The starting design is an antibody Fv modelled against a helical face of the COX assembly mitochondrial protein from Malassezia.

Target: MSSENKSRVMSNREYDRFLKDKKLEAFKRCDPLVQEFVHCSQNRLLSVAWACRQQNRNMFNCLREYMSDEAMAKAEKEYLDKNRPSS

Starting design: VH: EVQLQQSGAELVRAGSSVKMSCKASGYTFTSYVMNWVKQRPGQGLEWIGYIFPGDDETKYNEKFKGKTTLTVDKSSSTAYMQLRSLTSEDSAVYFCARADPYIPGMAMDYWGQGTTLTVSS VL: DIQMTQTTSSLSASLGDRVTISCRASQDIEGLLNWYQQKPDGTVKLLIYYTDFKQSGVPSRFSGSGSGTDYSLTISNLEQEDIATYFCQQGHTEPTTFGGGTKLEIK

In silico complex, binder last:
């Protein structure tokens, strides 16, 4: 009998889970660039992190495409439509 | 849970030295860069430098070379900053702040509570 | 050194307002721009990194934007807990440098 709005609003806990799932999906979608970075950064040395900074930025620029405000708003709407249809 | 616990406030005489500490917990100490940042009233935030505990590499803002020495004790997961030849210009709050070297742009994702240093003449 | 300018040093707004804080770099920093919140008790938290990535635990009402030399932090639906000073920081060129801060107060 919670007073939470069940139809069109995620709780904070549900939203945190949704965010984690979308981050994992973004990493899967960007896997070629993730692997390029991983191969470049085989050691946890600062010199390696610096040498691989372009591969690192390439990976994050790919992740941005899937985690932009626009992409997340679309993903949230699709989530709510699937799990809390209004009709 | 990531935490950075800094040593207590210091009141020291001009011309002396001080060494302050930053104890890290909740993460792998050797995998993250430890930055030090100075805040004076009216001056905002100034980056002092960093140390990477994984290989002891240091970098210093040129403004602070000769003033500052950064060290770590890996066995206690503690970073240290020593300031020497203290003047009133060194009176400030000093923060330690970690950064993941694999996040672009030196984003400092966790900060200590700050150590207040007051230098008296 | 890259100079980071926050031209608005102090800003007053009402609860529920949309607030935009600006930051300008003296040269192109290629999106390597971070935002921090310092509460009145002195505690500092990362809000936004690499222009528009949110740090874990940051409320959705915070967002970042910008490119080149011009960047912004936006707070939609301002809340009492947002009373703080906000700093930008570039991580493009050593030494990393901070803006002078924008103090946000609630009317």
């Amino acid at each position: 009998m919670s007073s939470e709005n069940k139809s069109r609003v995620m709780s904070n806990r549900e939203y945190d889970r949704f965010l984690k799932d979308k981050k994992l999906e973004a990493f899967k979608r960007c896997d070629p660039l993730v692997q390029e970075f991983v191969h470049c950064s085989q050691n946890r040395l600062l010199s390696v992190a610096w040498a691989c900074r372009q591969q690192n930025r390439n990976m994050f620029n790919c992740l941005r495409e899937y985690m932009s405000d626009e992409a997340m708003a679309k993903a949230e709407k699709e989530y709510l439509d699937k799990n809390r249809p209004s009709s | 849970e990531v935490q950075l616990q800094q040593s207590g406030a210091e009141l020291v005489r001009a011309g002396s030295s001080v060494k302050m500490s930053c104890k890290a917990s909740g993460y792998t100490f050797t995998s993250y860069v430890m930055n030090w940042v100075k805040q004076r009233p009216g001056q905002g935030l100034e980056w002092i430098g960093y140390i990477f505990p994984g290989d002891d590499e240091t970098k210093y803002n040129e403004k602070f070379k000769g003033k500052t020495t950064l060290t770590v004790d890996k066995s206690s997961s503690t970073a240290y900053m020593q300031l020497r030849s203290l003047t009133s210009e060194d009176s400030a709050v000093y923060f330690c702040a970690r950064a993941d070297p694999y996040i672009p742009g030196m984003a400092m994702d966790y900060w200590g509570q700050g150590t207040t240093l007051t230098v008296s003449s | 050194d890259i100079q980071m300018t926050q031209t608005t040093s102090s800003l007053s707004a009402s609860l529920g307002d949309r607030v935009t804080i600006s930051c300008r770099a003296s040269q192109d920093i290629e999106g390597l721009l971070n935002w921090y919140q310092q509460k009145p008790d002195g505690t500092v938290k990362l809000l936004i990194y690499y222009t528009d990535f949110k740090q874990s635990g940051v409320p959705s009402r915070f967002s970042g934007s910008g490119s080149g030399t011009d960047y912004s932090l936006t707070i939609s639906n301002l809340e009492q807990e947002d009373i703080a000073t906000y700093f930008c920081q570039q991580g493009h060129t050593e030494p990393t440098t901070f803006g002078g801060g924008t103090k946000l107060e609630i009317k």

Numbering runs sequentially along each chain. H: and L: mark the antibody's heavy and light chains, and unprefixed residues belong to the target. All structures are computed, so every binding effect is a prediction rather than a measurement.

CDR-H2 covers Leu45 and Leu46, while CDR-H3 reaches from Phe37 and Arg44 to Asn56, Arg57 and Phe60. L:Tyr50 and L:Phe53 also meet Phe60, and L:Glu30 and L:Asp52 form salt bridges with Arg57 and Arg64, respectively. Each mutant is built on the baseline, the best design so far, and replaces it only by outperforming it.

## Mutant 1: H:P101L

With H:P101L, predicted binding comes out weaker than for the baseline. H:Pro101 only grazes Arg44, Leu46 and Ala49. Leucine adds bulk and frees the CDR-H3 backbone, but the mutant has no reliable pose to explain the loss.

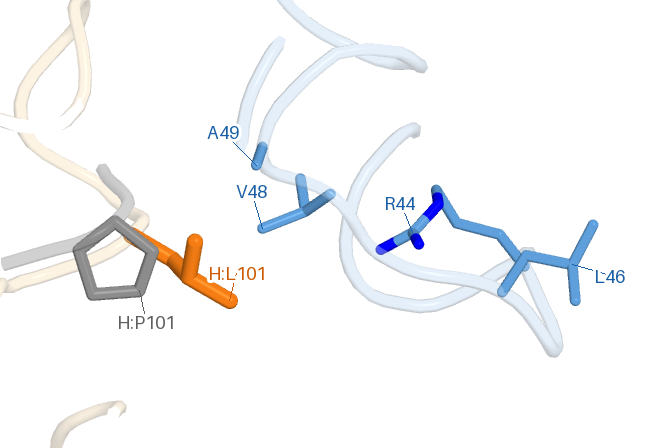
H:P101L near Arg44, Leu46, Val48 and Ala49, with the old side chain gray, the new one orange and target residues blue. Each close-up shows one of several predicted models, with close polar atoms joined by dashes; the text counts only contacts that most of the models share.

## Mutant 2: L:E30S + L:D52G

Note on L:E30S + L:D52G: predicted binding goes down sharply. The replacements remove the carboxylates paired with Arg57 and Arg64, and no dependable pose emerges. Lost charge pairing is a plausible cause, though the two effects cannot be separated.

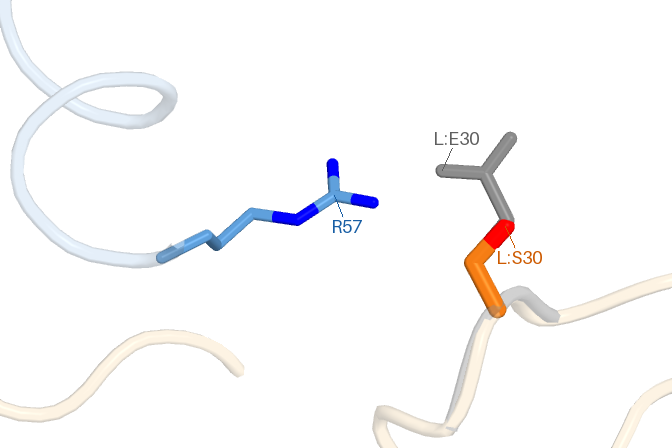
L:E30S near Arg57, with the mutant laid onto the baseline pose.

## Mutant 3: H:I103L + L:K54N

Computed for H:I103L + L:K54N: much weaker binding to the target. H:Ile103 rests against Phe60, and L:Lys54 just reaches Asp69. Altered branching or the lost charge could matter, but the mutant's placement is too uncertain to tell.

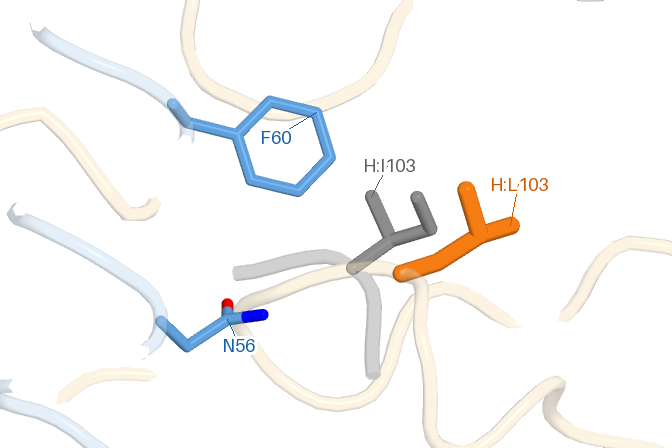
H:I103L beside Asn56 and Phe60.

## Mutant 4: L:T93P

Predicted binding improves after L:T93P, which enters the baseline. Neither side chain holds a steady target contact here, but H:Pro101 now sits against Ala49 and L:Tyr50 against Asn61. Proline restricts the backbone, so it may help indirectly by shaping CDR-L3.

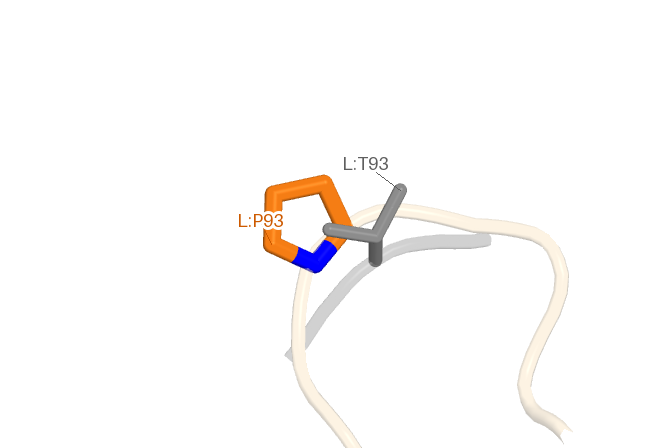
L:T93P, with no target residue near enough to draw.

## Mutant 5: H:F52Y + L:H92D

With H:F52Y + L:H92D, modelled binding comes out stronger, and both are carried forward. H:Tyr52 keeps the ring's contacts with Arg44, Leu45 and Leu46 and adds a hydrogen bond to the Arg44 backbone. L:Asp92, like the histidine, has no consistent partner, though its charge may suit this arginine-rich face. Neither can be credited alone.

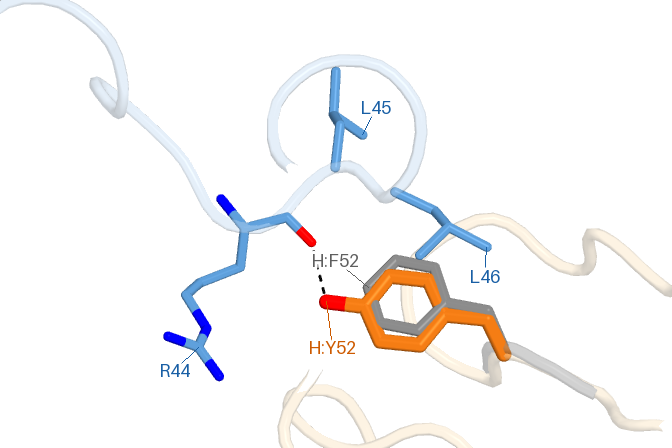
H:F52Y beside Arg44, Leu45 and Leu46.

## Mutant 6: H:I103V + L:G31D

Note on H:I103V + L:G31D: expected binding goes down. L:Asp31 forms a salt bridge with Arg64 where glycine had no steady contact. However, the shorter H:Val103 only brushes Phe60, and H:Ser31 and H:Tyr52 lose their hydrogen bonds to Arg44. These losses may outweigh the new charge pair.

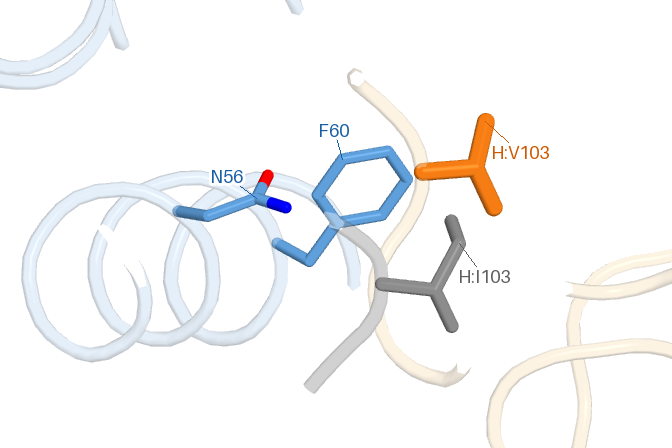
H:I103V beside Asn56 and Phe60.

## Mutant 7: H:P101L + L:L32E

Computed for H:P101L + L:L32E: tighter binding, so both join the baseline. H:Leu101 settles against Val48, as does H:Tyr102. L:Leu32 merely leaned on Arg57, whereas glutamate forms salt bridges with Arg53 and Arg57. The gain comes despite lost hydrogen bonds to Arg44. Since H:P101L alone fared worse earlier, the glutamate is a tempting explanation, but the background has also changed.

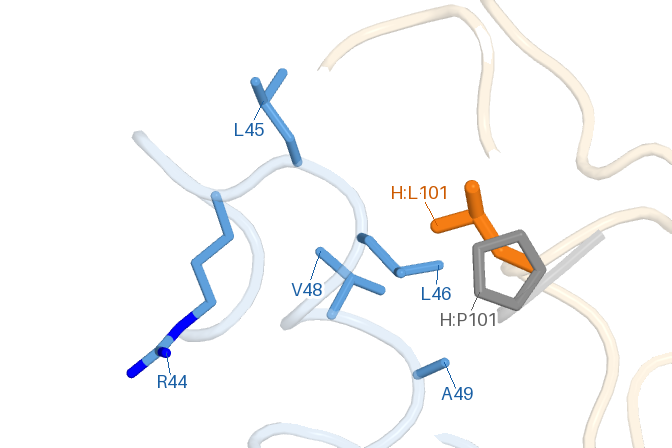
H:P101L beside Arg44, Leu45, Leu46, Val48 and Ala49.

## Mutant 8: H:Y50S + L:Y49L

Predicted binding deteriorates greatly after H:Y50S + L:Y49L. H:Tyr50 spans Leu46 and Trp50, while serine reaches only Leu46. In the framework, L:Leu49 meets Phe60 more fully than tyrosine did, but packing on Arg64 loosens and H:Tyr102 loses its hydrogen bond to Asn56. The missing heavy-chain ring may contribute.

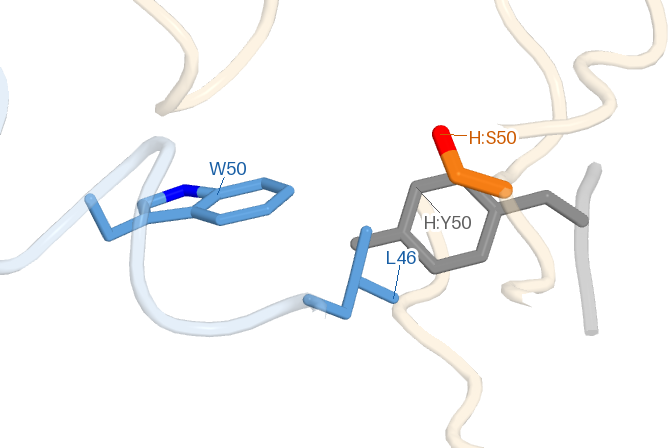
H:Y50S beside Leu46 and Trp50.

## Mutant 9: H:L101I + L:Y50T

With H:L101I + L:Y50T, computed binding comes out far weaker than for the baseline. H:Ile101 keeps Val48 and adds Ala49. L:Tyr50 lies along Arg57, Phe60, Asn61 and Arg64 and hydrogen-bonds to Asn61, whereas threonine retains only the backbone hydrogen bond to Arg64. Losing that broad ring is the likelier cause.

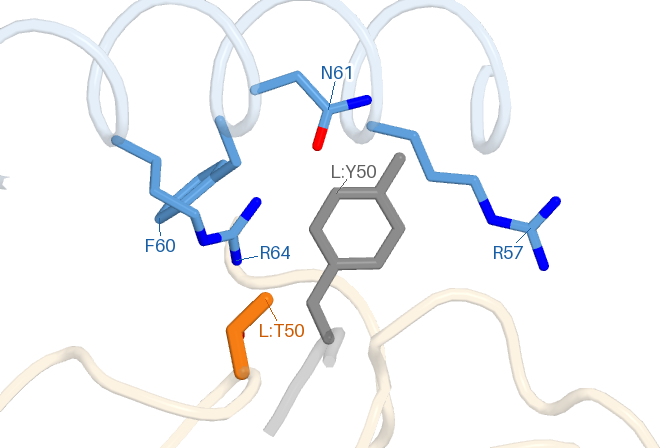
L:Y50T beside Arg57, Phe60, Asn61 and Arg64.

## Mutant 10: H:I103Y

Note on H:I103Y: predicted binding stays about level, and the baseline stands. Tyrosine covers Phe60 as isoleucine does, and its backbone takes over the hydrogen bond to Asn56 from H:Tyr102. H:Pro104 slips off Arg57. The position apparently accommodates a ring without profiting from it.

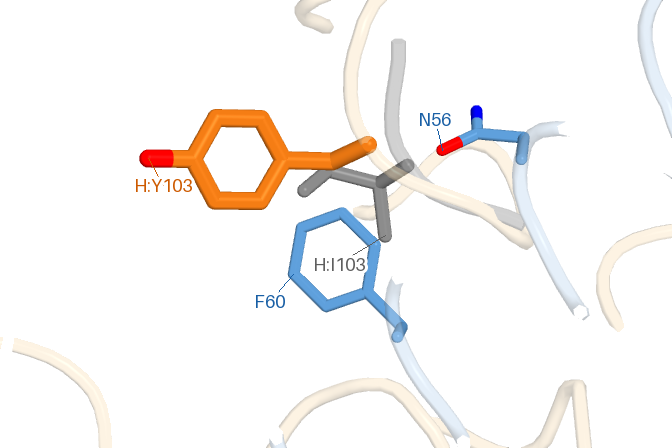
H:I103Y beside Asn56 and Phe60.

## Mutant 11: L:E30Y

Computed for L:E30Y: essentially unaltered binding, so glutamate stays. In this baseline L:Glu30 lies against Arg57 without a salt bridge, and tyrosine does likewise. With L:Glu32 pairing with that arginine, the charge at L:30 seems dispensable.

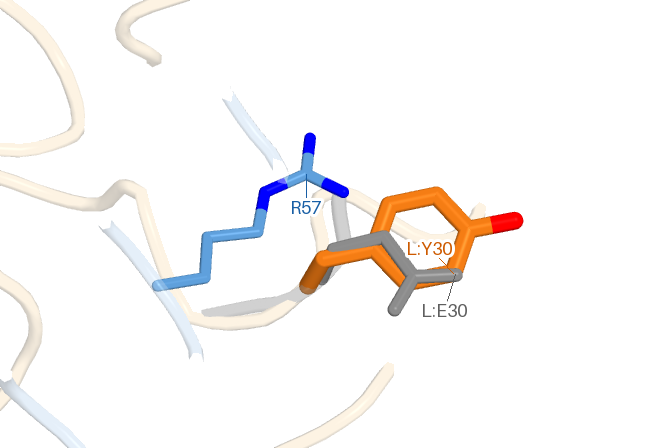
L:E30Y beside Arg57.

## Mutant 12: H:L101F + H:I103R

Modelled binding deteriorates after H:L101F + H:I103R. H:Phe101 trades Val48 for Leu46 and Ala49. H:Arg103 makes a backbone hydrogen bond to Asn56 but gives up Phe60, and it brings positive charge to an already basic surface. New hydrogen bonds to Arg44 apparently fail to compensate.

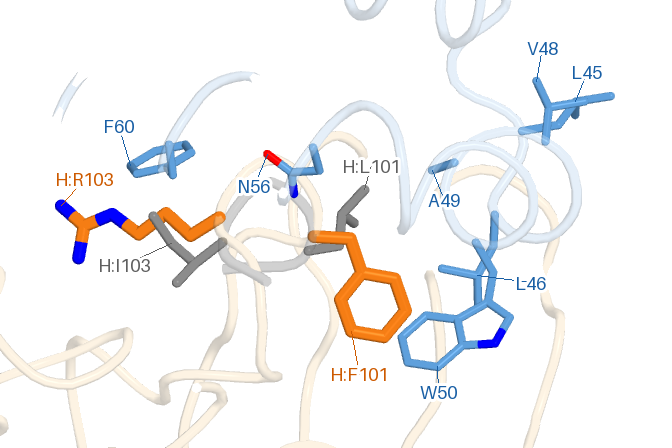
H:L101F + H:I103R near Leu46, Val48, Ala49, Asn56 and Phe60.

## Mutant 13: L:F53Y

With L:F53Y, predicted binding comes out much weaker. L:Phe53 nestles among Phe60, Leu63 and Arg64. Tyrosine gains hydrogen bonds to the backbone of Phe60 and Arg64 but loses Leu63, and CDR-H2 releases Leu45. Accommodating the hydroxyl may shift the Fv away from a better nonpolar fit.

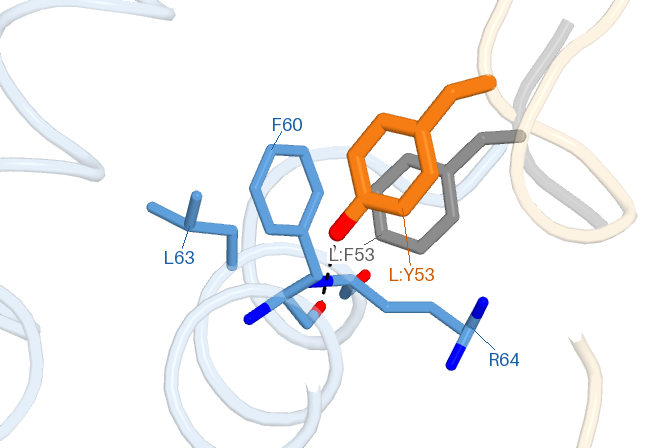
L:F53Y beside Phe60, Leu63 and Arg64.

## Mutant 14: L:F53I + L:D92Q

Note on L:F53I + L:D92Q: expected binding drops steeply. L:Gln92 hydrogen-bonds to Arg53, which aspartate scarcely reached. L:Ile53 keeps Phe60 and Arg64 but misses Leu63, while H:Tyr50 and H:Tyr52 come off the Leu45–Leu46 patch. The resemblance to L:F53Y suggests that reaching Leu63 matters, although the glutamine may share responsibility.

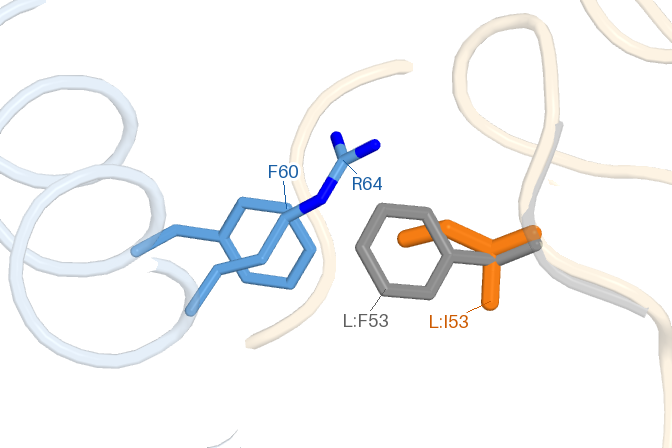
L:F53I beside Phe60 and Arg64, with the baseline binder laid onto the new pose.

## Mutant 15: L:Y49R + L:D92Y

Computed for L:Y49R + L:D92Y: far weaker binding. The original residues make only glancing contact, with Phe60 and Arg53 respectively, and the mutant finds no trustworthy pose. Both replacements make the Fv more positive, which may disfavor this face, but contacts offer no explanation.

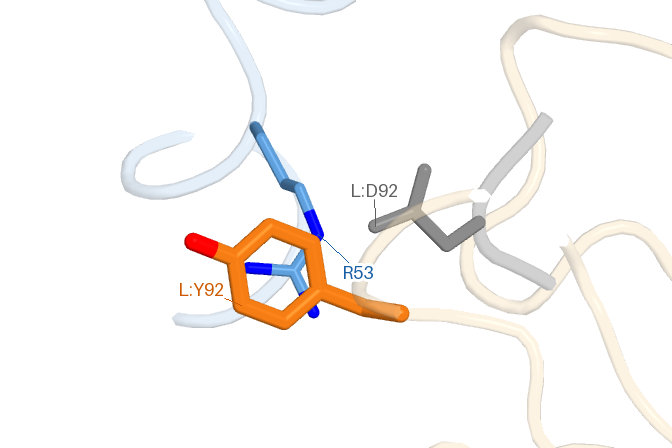
L:D92Y near Arg53.

## Mutant 16: L:P93T

Predicted binding deteriorates markedly after L:P93T. In this baseline L:Pro93 sits against Trp50, which threonine hardly reaches, and CDR-H2 loses contacts with Leu45 and Leu46. This lone reversal confirms the models' preference for proline, perhaps for both loop shape and ring packing.

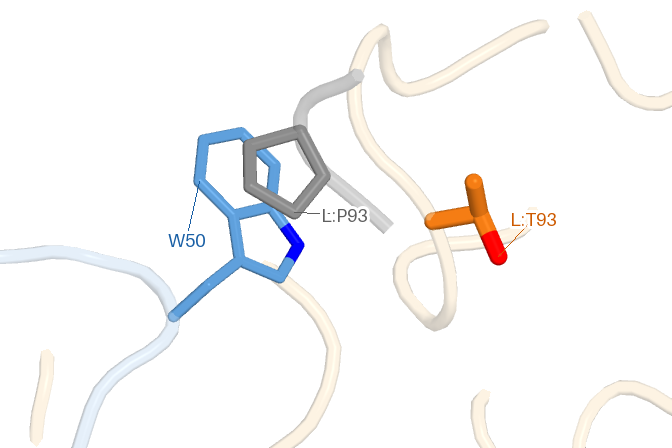
L:P93T beside Trp50, with the baseline binder laid onto the new pose.

## Mutant 17: H:L101F + L:D92Y

With H:L101F + L:D92Y, modelled binding comes out far weaker. H:Phe101 adds Leu45 and Leu46 to the Val48 contact, and L:Tyr92 lies against Trp50 and Arg53, while H:Asp55 leaves Leu45. These broader contacts do not explain the decline. Crowding or the lost negative charge might.

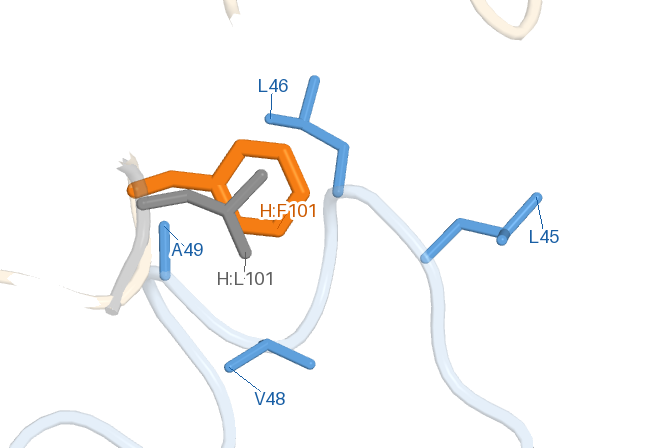
H:L101F beside Leu45, Leu46, Val48 and Ala49.

## Mutant 18: H:P104F

Note on H:P104F: predicted binding falls sharply. H:Pro104 fits against Asn56, Arg57 and Phe60, whereas the mutant has no credible pose. Phenylalanine may be too bulky here, or CDR-H3 may need proline's backbone constraint.

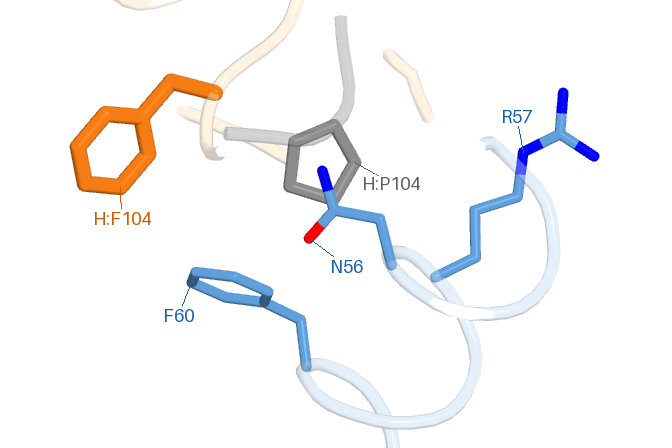
H:P104F near Asn56, Arg57 and Phe60, with the mutant laid onto the baseline pose.

## What the target favors

The best design is mutant 7, carrying H:F52Y + H:P101L + L:L32E + L:H92D + L:T93P. It is predicted to bind far better than the start, with moderate confidence in its interface.

Final design: VH: EVQLQQSGAELVRAGSSVKMSCKASGYTFTSYVMNWVKQRPGQGLEWIGYIYPGDDETKYNEKFKGKTTLTVDKSSSTAYMQLRSLTSEDSAVYFCARADLYIPGMAMDYWGQGTTLTVSS VL: DIQMTQTTSSLSASLGDRVTISCRASQDIEGELNWYQQKPDGTVKLLIYYTDFKQSGVPSRFSGSGSGTDYSLTISNLEQEDIATYFCQQGDPEPTTFGGGTKLEIK

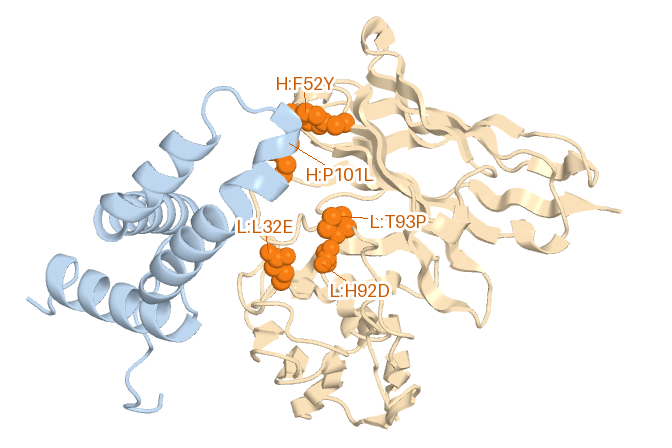
The final complex, with the target pale blue, the binder pale orange and side chains differing from the start as orange spheres.

The predictions favor covering both nonpolar patches. Around Leu45, Leu46, Val48 and Trp50, that means aromatic rings at H:50, H:52 and H:102, leucine at H:101 and proline at L:93. Around Phe60 and Leu63, it means isoleucine or tyrosine at H:103, proline at H:104, tyrosine at L:50 and phenylalanine at L:53.

They also favor acidic partners for the arginines: L:Glu32 for Arg53 and Arg57, and L:Asp52 for Arg64. L:Lys54 complements Asp69, and L:30 tolerates tyrosine. Several of these preferences rest on paired replacements or modelled contacts alone.

The models discourage shrinking the interface aromatics, adding arginines, putting phenylalanine at H:101 or H:104, and adding a hydroxyl at L:53. Extra hydrogen bonds or salt bridges seem a poor trade when they cost packing on Phe60 or Leu63.